Fitting a nanobody to a winged helix regulator

The surface this nanobody covers is mostly helical, with water-avoiding side chains lying beside an acidic loop and the edge of a small sheet. It belongs to a bacterial winged helix-turn-helix transcriptional regulator.

The target sequence: MKTRENNTPALTREALESAAHCLRTLAHPIRLQIVALLLSDELTVGDLASACQVTPAAASTHLGLMKDRGILRAERRGREVYYLVDETAVSGIIDCLRNRFGQK

The starting nanobody: QVQLVESGGGLVQPGGSLRLSCAASGFTSNLILMAWFRQAPGKEREGVSWLSLDFDFATYVDSVKDRFTISRHNANNTVYLQMNMLKPEDTAIYYCAAIAPGTIYRRNEGFDYWGQGTQVTVSS

Co-folded model of the target and the binder:
């Protein structure tokens, strides 16, 4: 086992509390699907609702929650609002889930 | 490494159809989005269609909506672009592109892999 060097980030108590907050926010199948889609494409609320097979109102609720919790940010482009992934750790989380639970 | 190879281009009359294919080789499991781009003579390359590989969710630029369909064959790592009701304006070199995990992606930029292109010519 390789010993930890000083360039390896530590999982301090503060880091663990932040990680738990992020994971609680992502702990929903629809929110996981939304972030997975947004990591690879720029989609409107309508696109996300269609892809997730939910109403636009339900999609907006999930998006707003994730925006309020710092996972996503919103950008207005003309008359449309686009949501973008703002939390960089999400990419690694989704990749881990894809590798563990993904089906071919 | 990953290679993308397009095929299916050619000469077709207005109103006709073509089906483009993009075969991905070199790895099978880490691509998350595949897309088609096109470049007409003297113009910048533009996105045409995008397919999420996790969810089989397709989107299209407005000018091809209802005429083009992107799809894939799960067994062969092949993505298709069915092009119907072709117009002279659709004449271009068509490129397949793909994204792997790990970066922030934009609809028209940040693609990791590109094919060499296939020519589509719609005679006027």
């Amino acid at each position: 086992m390789k010993t930890r060097e000083n360039n390896t980030p530590a999982l301090t108590r503060e880091a663990l509390e932040s990680a738990a907050h992020c994971l609680r926010t992502l702990a929903h199948p629809i929110r996981l699907q939304i972030v997975a889609l947004l990591l690879s494409d720029e989609l409107t609320v309508g696109d996300l609702a269609s892809a997730c097979q939910v109403t636009p109102a339900a999609a907006s609720t999930h998006l707003g929650l994730m925006k309020d919790r710092g996972i996503l940010r919103a950008e207005r482009r003309g008359r449309e609002v686009y949501y973008l992934v703002d939390e960089t750790a999400v990419s690694g989380i989704i990749d881990c889930l894809r590798n563990r639970f993904g089906q071919k | 490494q990953v290679q993308l190879v397009e095929s299916g281009g050619g000469l077709v009359q207005p109103g006709g159809s073509l089906r483009l294919s993009c075969a991905a080789s070199g790895f099978t499991s880490n691509l998350i989005l595949m897309a088609w781009f096109r470049q007409a003579p003297g113009k910048e390359r533009e996105g045409v269609s995008w397919l999420s590989l996790d969810f089989d969710f397709a989107t299209y630029v407005d000018s091809v909506k209802d005429r083009f369909t992107i799809s894939r064959h799960n067994a062969n790592n092949t993505v298709y672009l069915q092009m119907n009701m072709l117009k002279p304006e659709d004449t271009a070199i068509y490129y397949c592109a793909a994204i792997a995990p790990g970066t922030i992606y934009r609809r028209n930029e940040g693609f990791d892999y590109w094919g060499q292109g296939t020519q589509v010519t719609v005679s006027s």

Residues are numbered sequentially along each chain, without an antibody numbering scheme. All structures and outcomes here are computed, and none has been confirmed by experiment. Each trial makes one or two substitutions in the best design so far and is compared with it.

What happens when the nanobody's Leu33, which rests against the target's Ser40 from the first binding loop (CDR1), changes to Gln? The substitution is predicted to be harmless, with no real gain, and Leu stays. Gln33 hydrogen bonds to the target's Ser40 backbone and to Asp41, but the nanobody's Arg107 loses its bond to the backbone of the target's Glu42. The changes may simply cancel.

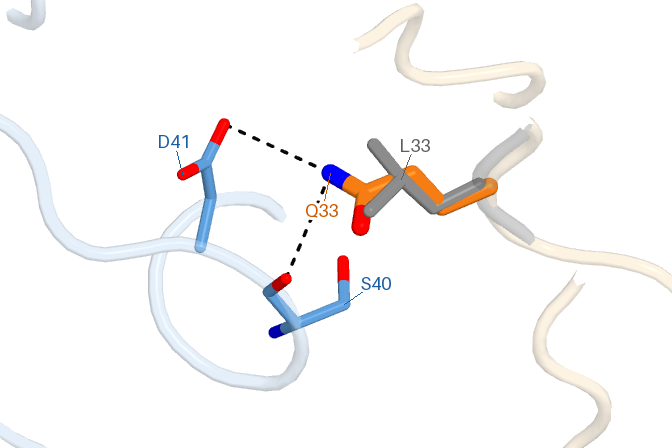
Leu33 to Gln, with the old side chain in gray, the new one in orange and the target's Ser40 and Asp41 in blue. Each close-up shows one of several predicted models, with close polar atoms joined by dashes; only those that persist from model to model count as bonds in the text.

How does the nanobody fare with Ile32 to Tyr and Ile99 to Tyr together? Ile32, in CDR1, lies against the target's Ser40 and Arg98, while Ile99, in CDR3, grazes Ser40. The pair scores far below the starting design and is dropped. No reliable binding arrangement emerges. Two large rings may crowd the space around Ser40, though either could be responsible alone.

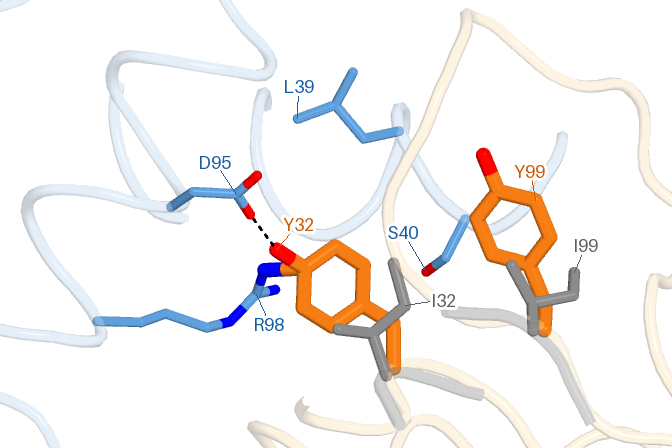
Ile32 to Tyr and Ile99 to Tyr, with the target's Leu39, Ser40, Asp95 and Arg98.

What about Phe55 to Asp, in CDR2, where the ring covers the target's helical Gln33, Ala36 and Leu37? This variant is predicted to bind far more weakly, and its position on the target becomes uncertain. A short, charged side chain is probably a poor cover for a largely nonpolar patch, since it must shed water and gets little in return.

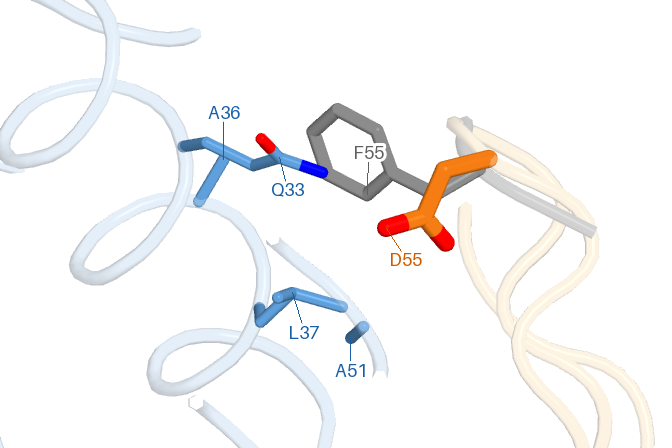
Phe55 to Asp, laid onto the earlier design's pose, with the target's Gln33, Ala36, Leu37 and Ala51.

What does Leu33 to Lys do at the nanobody's contact with the target's Ser40? It scores about level with the starting design, which remains in place. Lys33 bonds to the Ser40 backbone and forms a salt bridge, a pairing of opposite charges, with the target's Asp41. Elsewhere the nanobody gains packing through Phe57 and Ile104 but loses contacts through Ile32, Pro101 and Arg107, which may offset the new bridge.

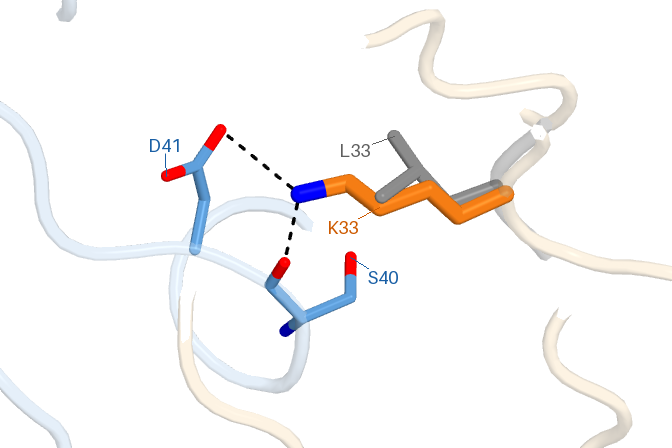
Leu33 to Lys, beside the target's Ser40 and Asp41.

How does Tyr105 to Arg play out in CDR3, where the tyrosine leans on the target's Leu39 and Ser40? The substitution is predicted to be helpful and is carried forward. Arg105 still touches Ser40, and its backbone now hydrogen bonds to the backbone of Leu39. That bond does not use the side chain, so the benefit may be indirect: a flexible arginine could let the loop settle, while its positive charge suits the nearby acidic residues.

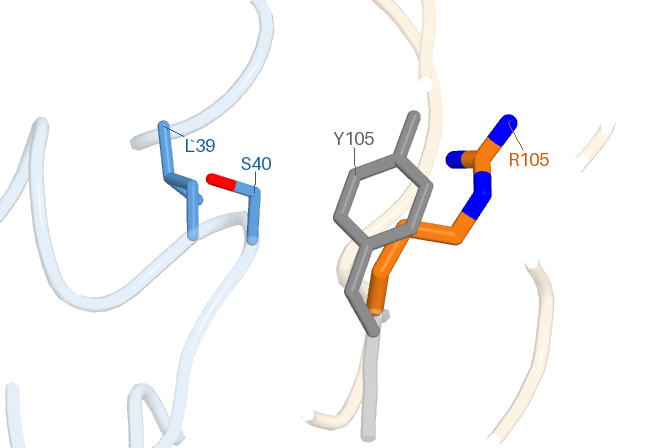
Tyr105 to Arg, with the target's Leu39 and Ser40.

What comes of combining Leu33 to Phe with Phe55 to Leu? In the best design so far, Leu33 meets the target's Ser40, and Phe55 covers Gln33, Ala36 and Leu37. The result is expected to be a much weaker binder, with no dependable placement, and is set aside. Leucine may be too small to replace the ring at 55, or a ring at 33 may be too bulky.

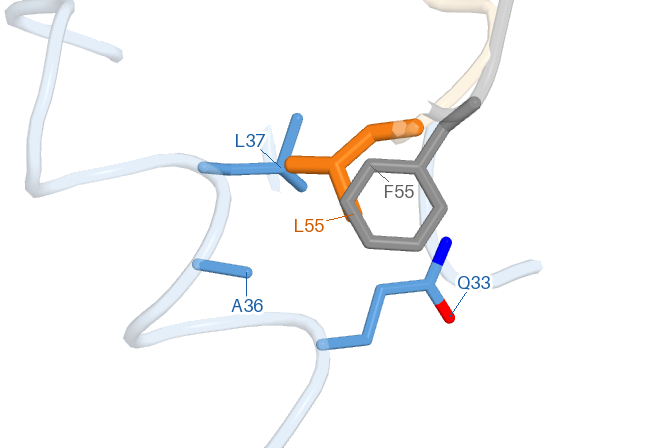
Phe55 to Leu, laid onto the earlier design's pose, with the target's Gln33, Ala36 and Leu37.

What is the effect of Phe57 to Ile? This CDR2 ring spreads across the target's Leu43, Asp47, Ser50 and Ala51. The variant scores far below the best design so far, and the prediction no longer settles on a clear complex. Both side chains are nonpolar, so size and shape probably matter: branched isoleucine cannot offer the same broad, flat face.

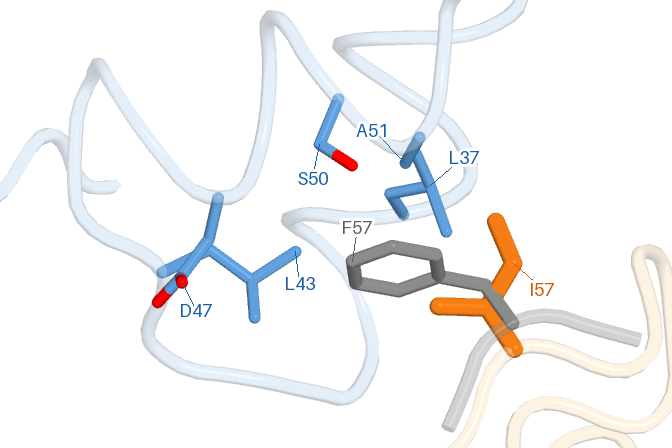
Phe57 to Ile, with the target's Leu37, Leu43, Asp47, Ser50 and Ala51.

And Phe55 to Asn, which puts an uncharged polar group where the ring meets the target's Gln33, Ala36 and Leu37? It is predicted to be very harmful, leaving no trustworthy pose. Since Asn and Asp each fare badly on their own, negative charge cannot be the whole explanation. The likelier cause is the loss of a large nonpolar surface.

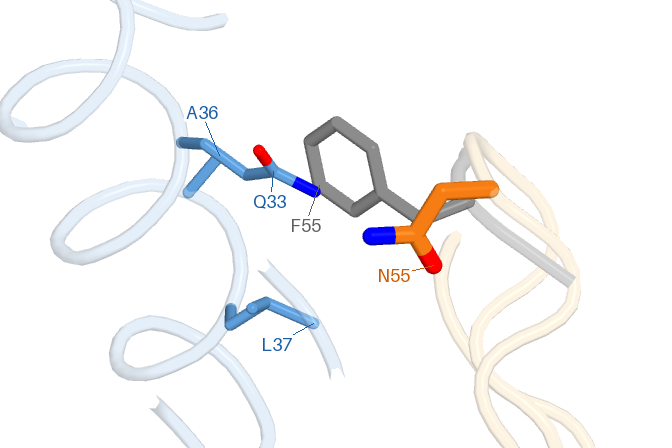
Phe55 to Asn, laid onto the earlier design's pose, with the target's Gln33, Ala36 and Leu37.

How do Leu33 to Ile and Asp54 to Tyr work together? Leu33 touches the target's Ser40, and Asp54, in CDR2, forms a salt bridge with the target's Arg98. The pair is predicted to bind much more weakly, and the nanobody cannot be placed with confidence. Losing the bridge seems the likelier cause, given that position 33 has tolerated other side chains, but this trial cannot separate the two.

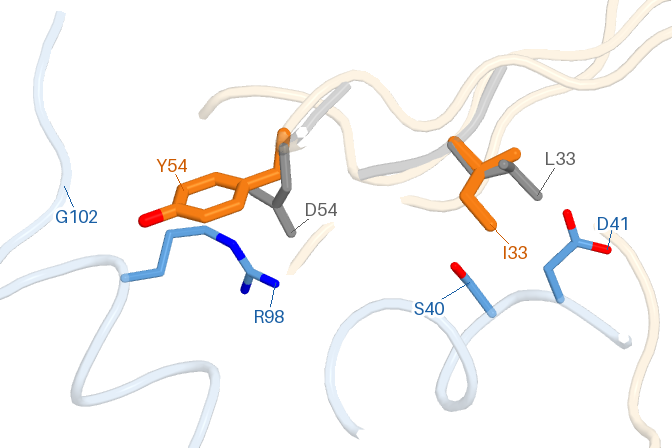
Asp54 to Tyr and Leu33 to Ile, laid onto the earlier design's pose, with the target's Ser40, Asp41, Arg98 and Gly102.

What follows from Ile104 to Ala with Arg105 to Asn, both in CDR3? Ile104 nestles against the target's Leu39 and Val85, while Arg105 touches Ser40 and bonds to Leu39 through its backbone. This design scores far below the best so far and has no convincing pose. Alanine gives up most of the nonpolar bulk at 104, and asparagine gives up length and charge at 105. Either loss could unsettle the loop.

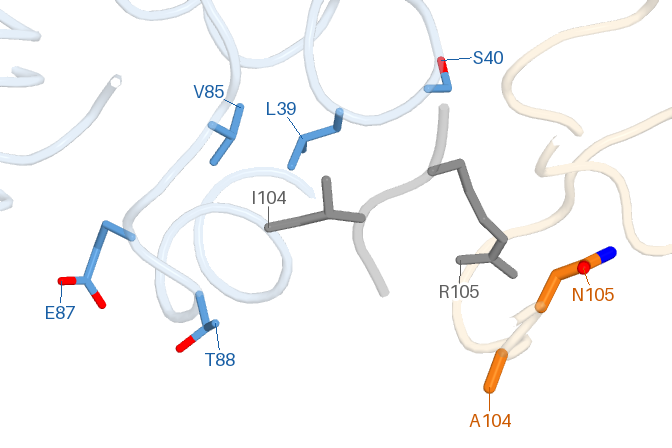
Ile104 to Ala and Arg105 to Asn, laid onto the earlier design's pose, with the target's Leu39, Ser40, Val85, Glu87 and Thr88.

What does Ile99 to Lys change, at a CDR3 position that now presses on the target's Ser40? The nanobody is predicted to bind much more tightly, and this becomes the best design so far. Lys99 keeps the contact and adds a hydrogen bond to the Ser40 backbone. The nanobody's Arg105 gains contacts with the target's Leu39 and Asp41, and Arg107 with Asp41, although Ile32, Gly102 and Ile104 each lose one. A slender side chain tipped with a hydrogen bond donor seems well suited to reaching this backbone oxygen.

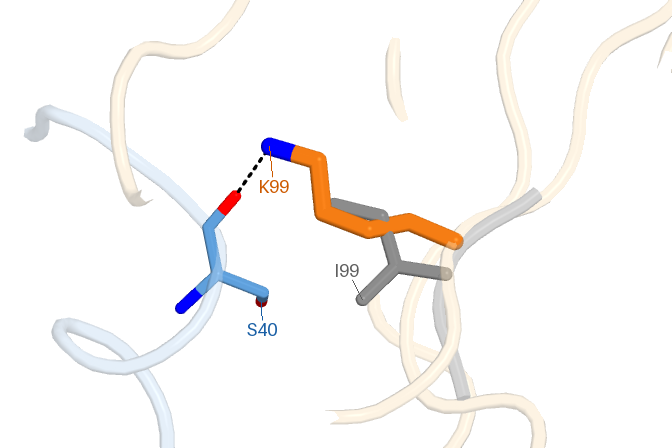
Ile99 to Lys, next to the target's Ser40.

What happens with Asp54 to Gly alone, at the nanobody's salt bridge to the target's Arg98? The substitution is predicted to be very harmful, and the binding arrangement becomes unclear. With nothing else changed, this points to Asp54 itself. Its charge pairing probably anchors CDR2, though glycine may also make the loop too flexible.

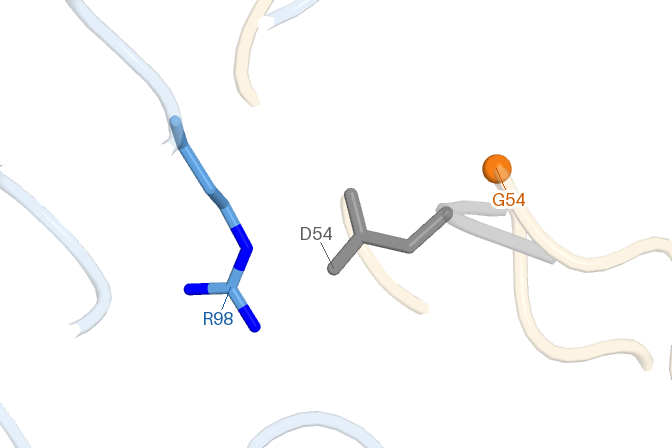
Asp54 to Gly, with the target's Arg98.

How does Asp54 to Tyr fare alongside Arg105 to Tyr? Asp54 pairs with the target's Arg98, while Arg105 now lies against Leu39 and shares a backbone hydrogen bond with Asp41. The design is expected to be a far weaker binder, and no firm pose is found. It removes the bridge and undoes an earlier gain, so both substitutions may contribute.

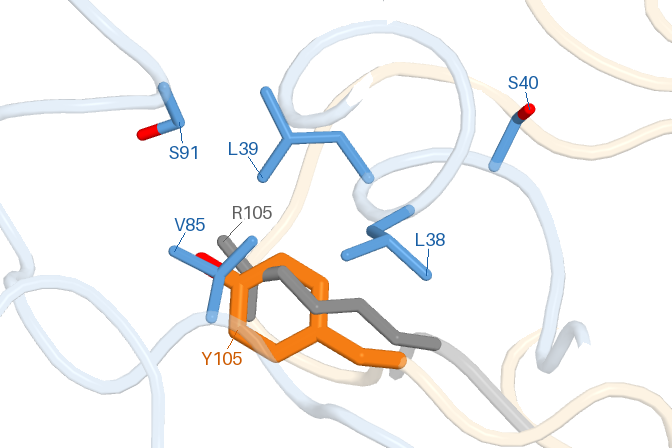
Arg105 to Tyr, with the target's Leu38, Leu39, Ser40, Val85 and Ser91.

What if Asp54 to Tyr comes with Thr59 to Ala? Beyond Asp54's bridge to the target's Arg98, this involves a CDR2 threonine that only brushes the target's Asp41, Leu43 and Asp47. The variant scores far below the best design so far, again without a reliable placement. Thr59 makes so little contact that the missing bridge is the more plausible reason.

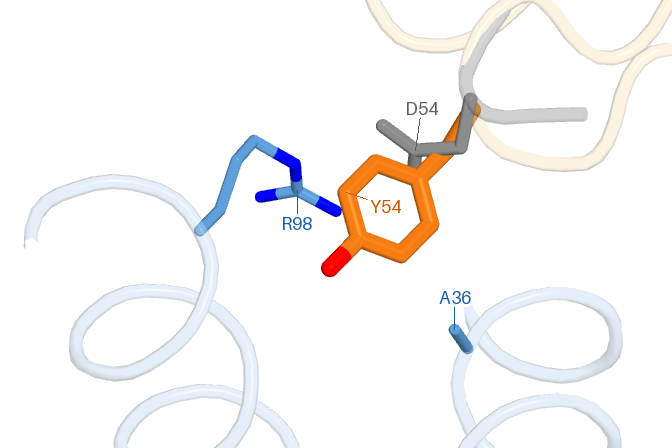
Asp54 to Tyr, laid onto the earlier design's pose, with the target's Ala36 and Arg98.

What do Thr103 to Arg and Phe111 to Tyr do, at two CDR3 positions with no consistent target contact? Together they score above the best design so far, and both are kept. Arg103 just reaches the target's Leu39 and Ser91, and Tyr111 still makes no regular contact. The nanobody's Ile104 gains packing against the target's Leu39, Val85 and Thr88, while Leu33 and Arg105 lose contacts. The loop may be reseating itself, but the contacts do not clearly explain the gain, and neither substitution can be credited alone.

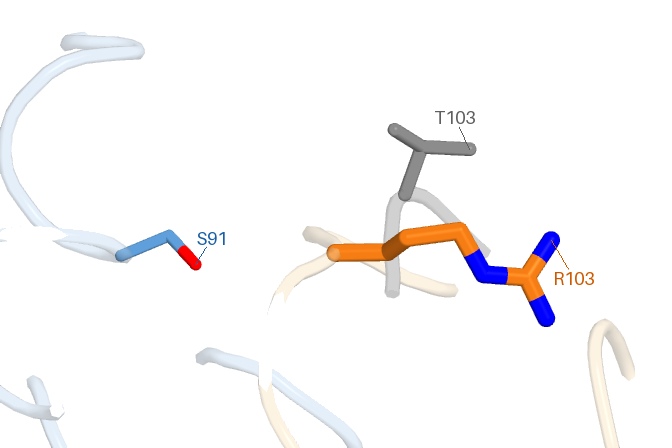
Thr103 to Arg, near the target's Ser91.

What about Leu33 to Glu, now that the leucine only skims the target's Ser40 and Asp41? This variant is predicted to bind more weakly, so Leu stays. Glu33 hydrogen bonds to Ser40 but brings a negative charge close to Asp41. Repulsion would explain why it scores lower when neutral Gln and positive Lys made little difference in the starting design.

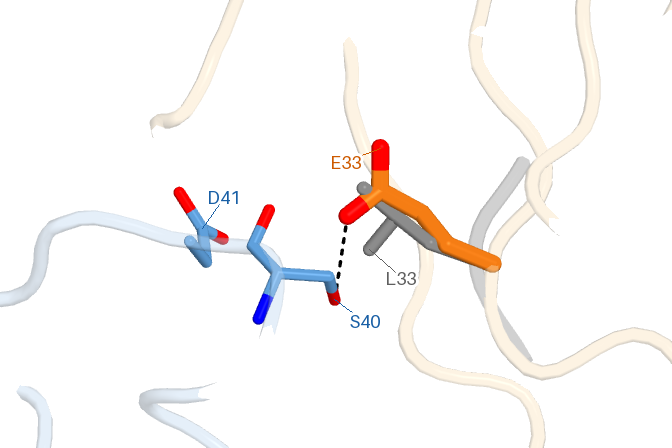
Leu33 to Glu, beside the target's Ser40 and Asp41.

How does the nanobody respond to Asp54 to Asn with Thr59 to Ser? Asp54 holds the bridge to the target's Arg98, and Thr59 lightly touches Leu43 and Asp47. The pair is predicted to be very harmful, and the complex is left poorly defined. Asparagine has nearly the shape of aspartate without the charge, which suggests that charge is what counts, although the change at 59 is not ruled out.

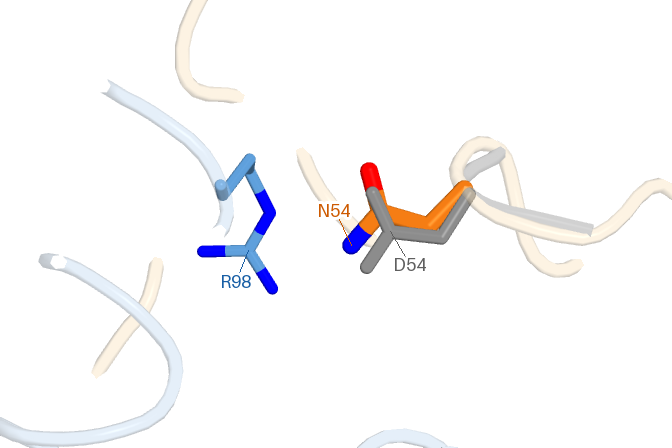
Asp54 to Asn, laid onto the earlier design's pose, with the target's Arg98.

The best design overall carries Ile99 to Lys, Thr103 to Arg, Tyr105 to Arg and Phe111 to Tyr, all in CDR3. It scores far above the starting nanobody, and its interface is predicted with confidence.

The final sequence: QVQLVESGGGLVQPGGSLRLSCAASGFTSNLILMAWFRQAPGKEREGVSWLSLDFDFATYVDSVKDRFTISRHNANNTVYLQMNMLKPEDTAIYYCAAKAPGRIRRRNEGYDYWGQGTQVTVSS

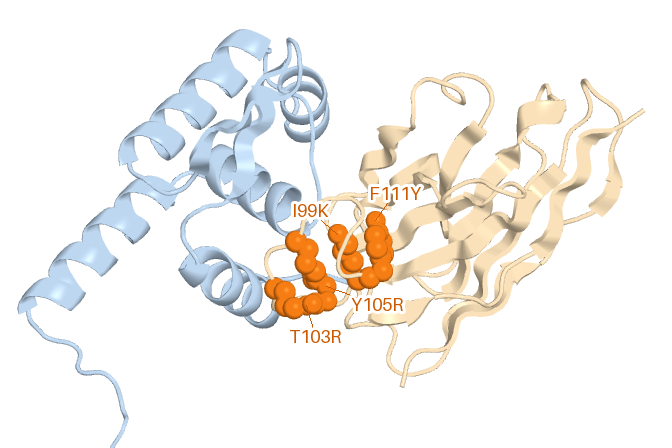
The whole final complex, with the target in pale blue, the nanobody in pale orange and the side chains that differ from the start as orange spheres.

Against this target, the predictions favor a CDR2 with an acidic Asp54 facing the target's Arg98, an aromatic Phe55 over Gln33, Ala36 and Leu37, and another ring, Phe57, over Asp47, Ser50 and Ala51. In CDR3 they favor long, positive side chains, with Lys99 reaching the backbone of the target's Ser40 and Arg105 lying along Leu39. The nonpolar Ile104 sits against the target's Leu39, Val85 and Thr88, and the backbone of the nanobody's Gly102 bonds to Ser91. The nanobody's Arg106 forms salt bridges with the target's Glu42 and Glu75, and Arg107 with Asp41, though neither arginine is varied in these trials.

The predictions argue against shrinking either CDR2 ring, removing the charge at 54, or putting an acid at 33 beside the target's Asp41. Position 33 accepts Leu, Gln or Lys about equally, so a new hydrogen bond or salt bridge is best judged together with what it costs the rest of the interface.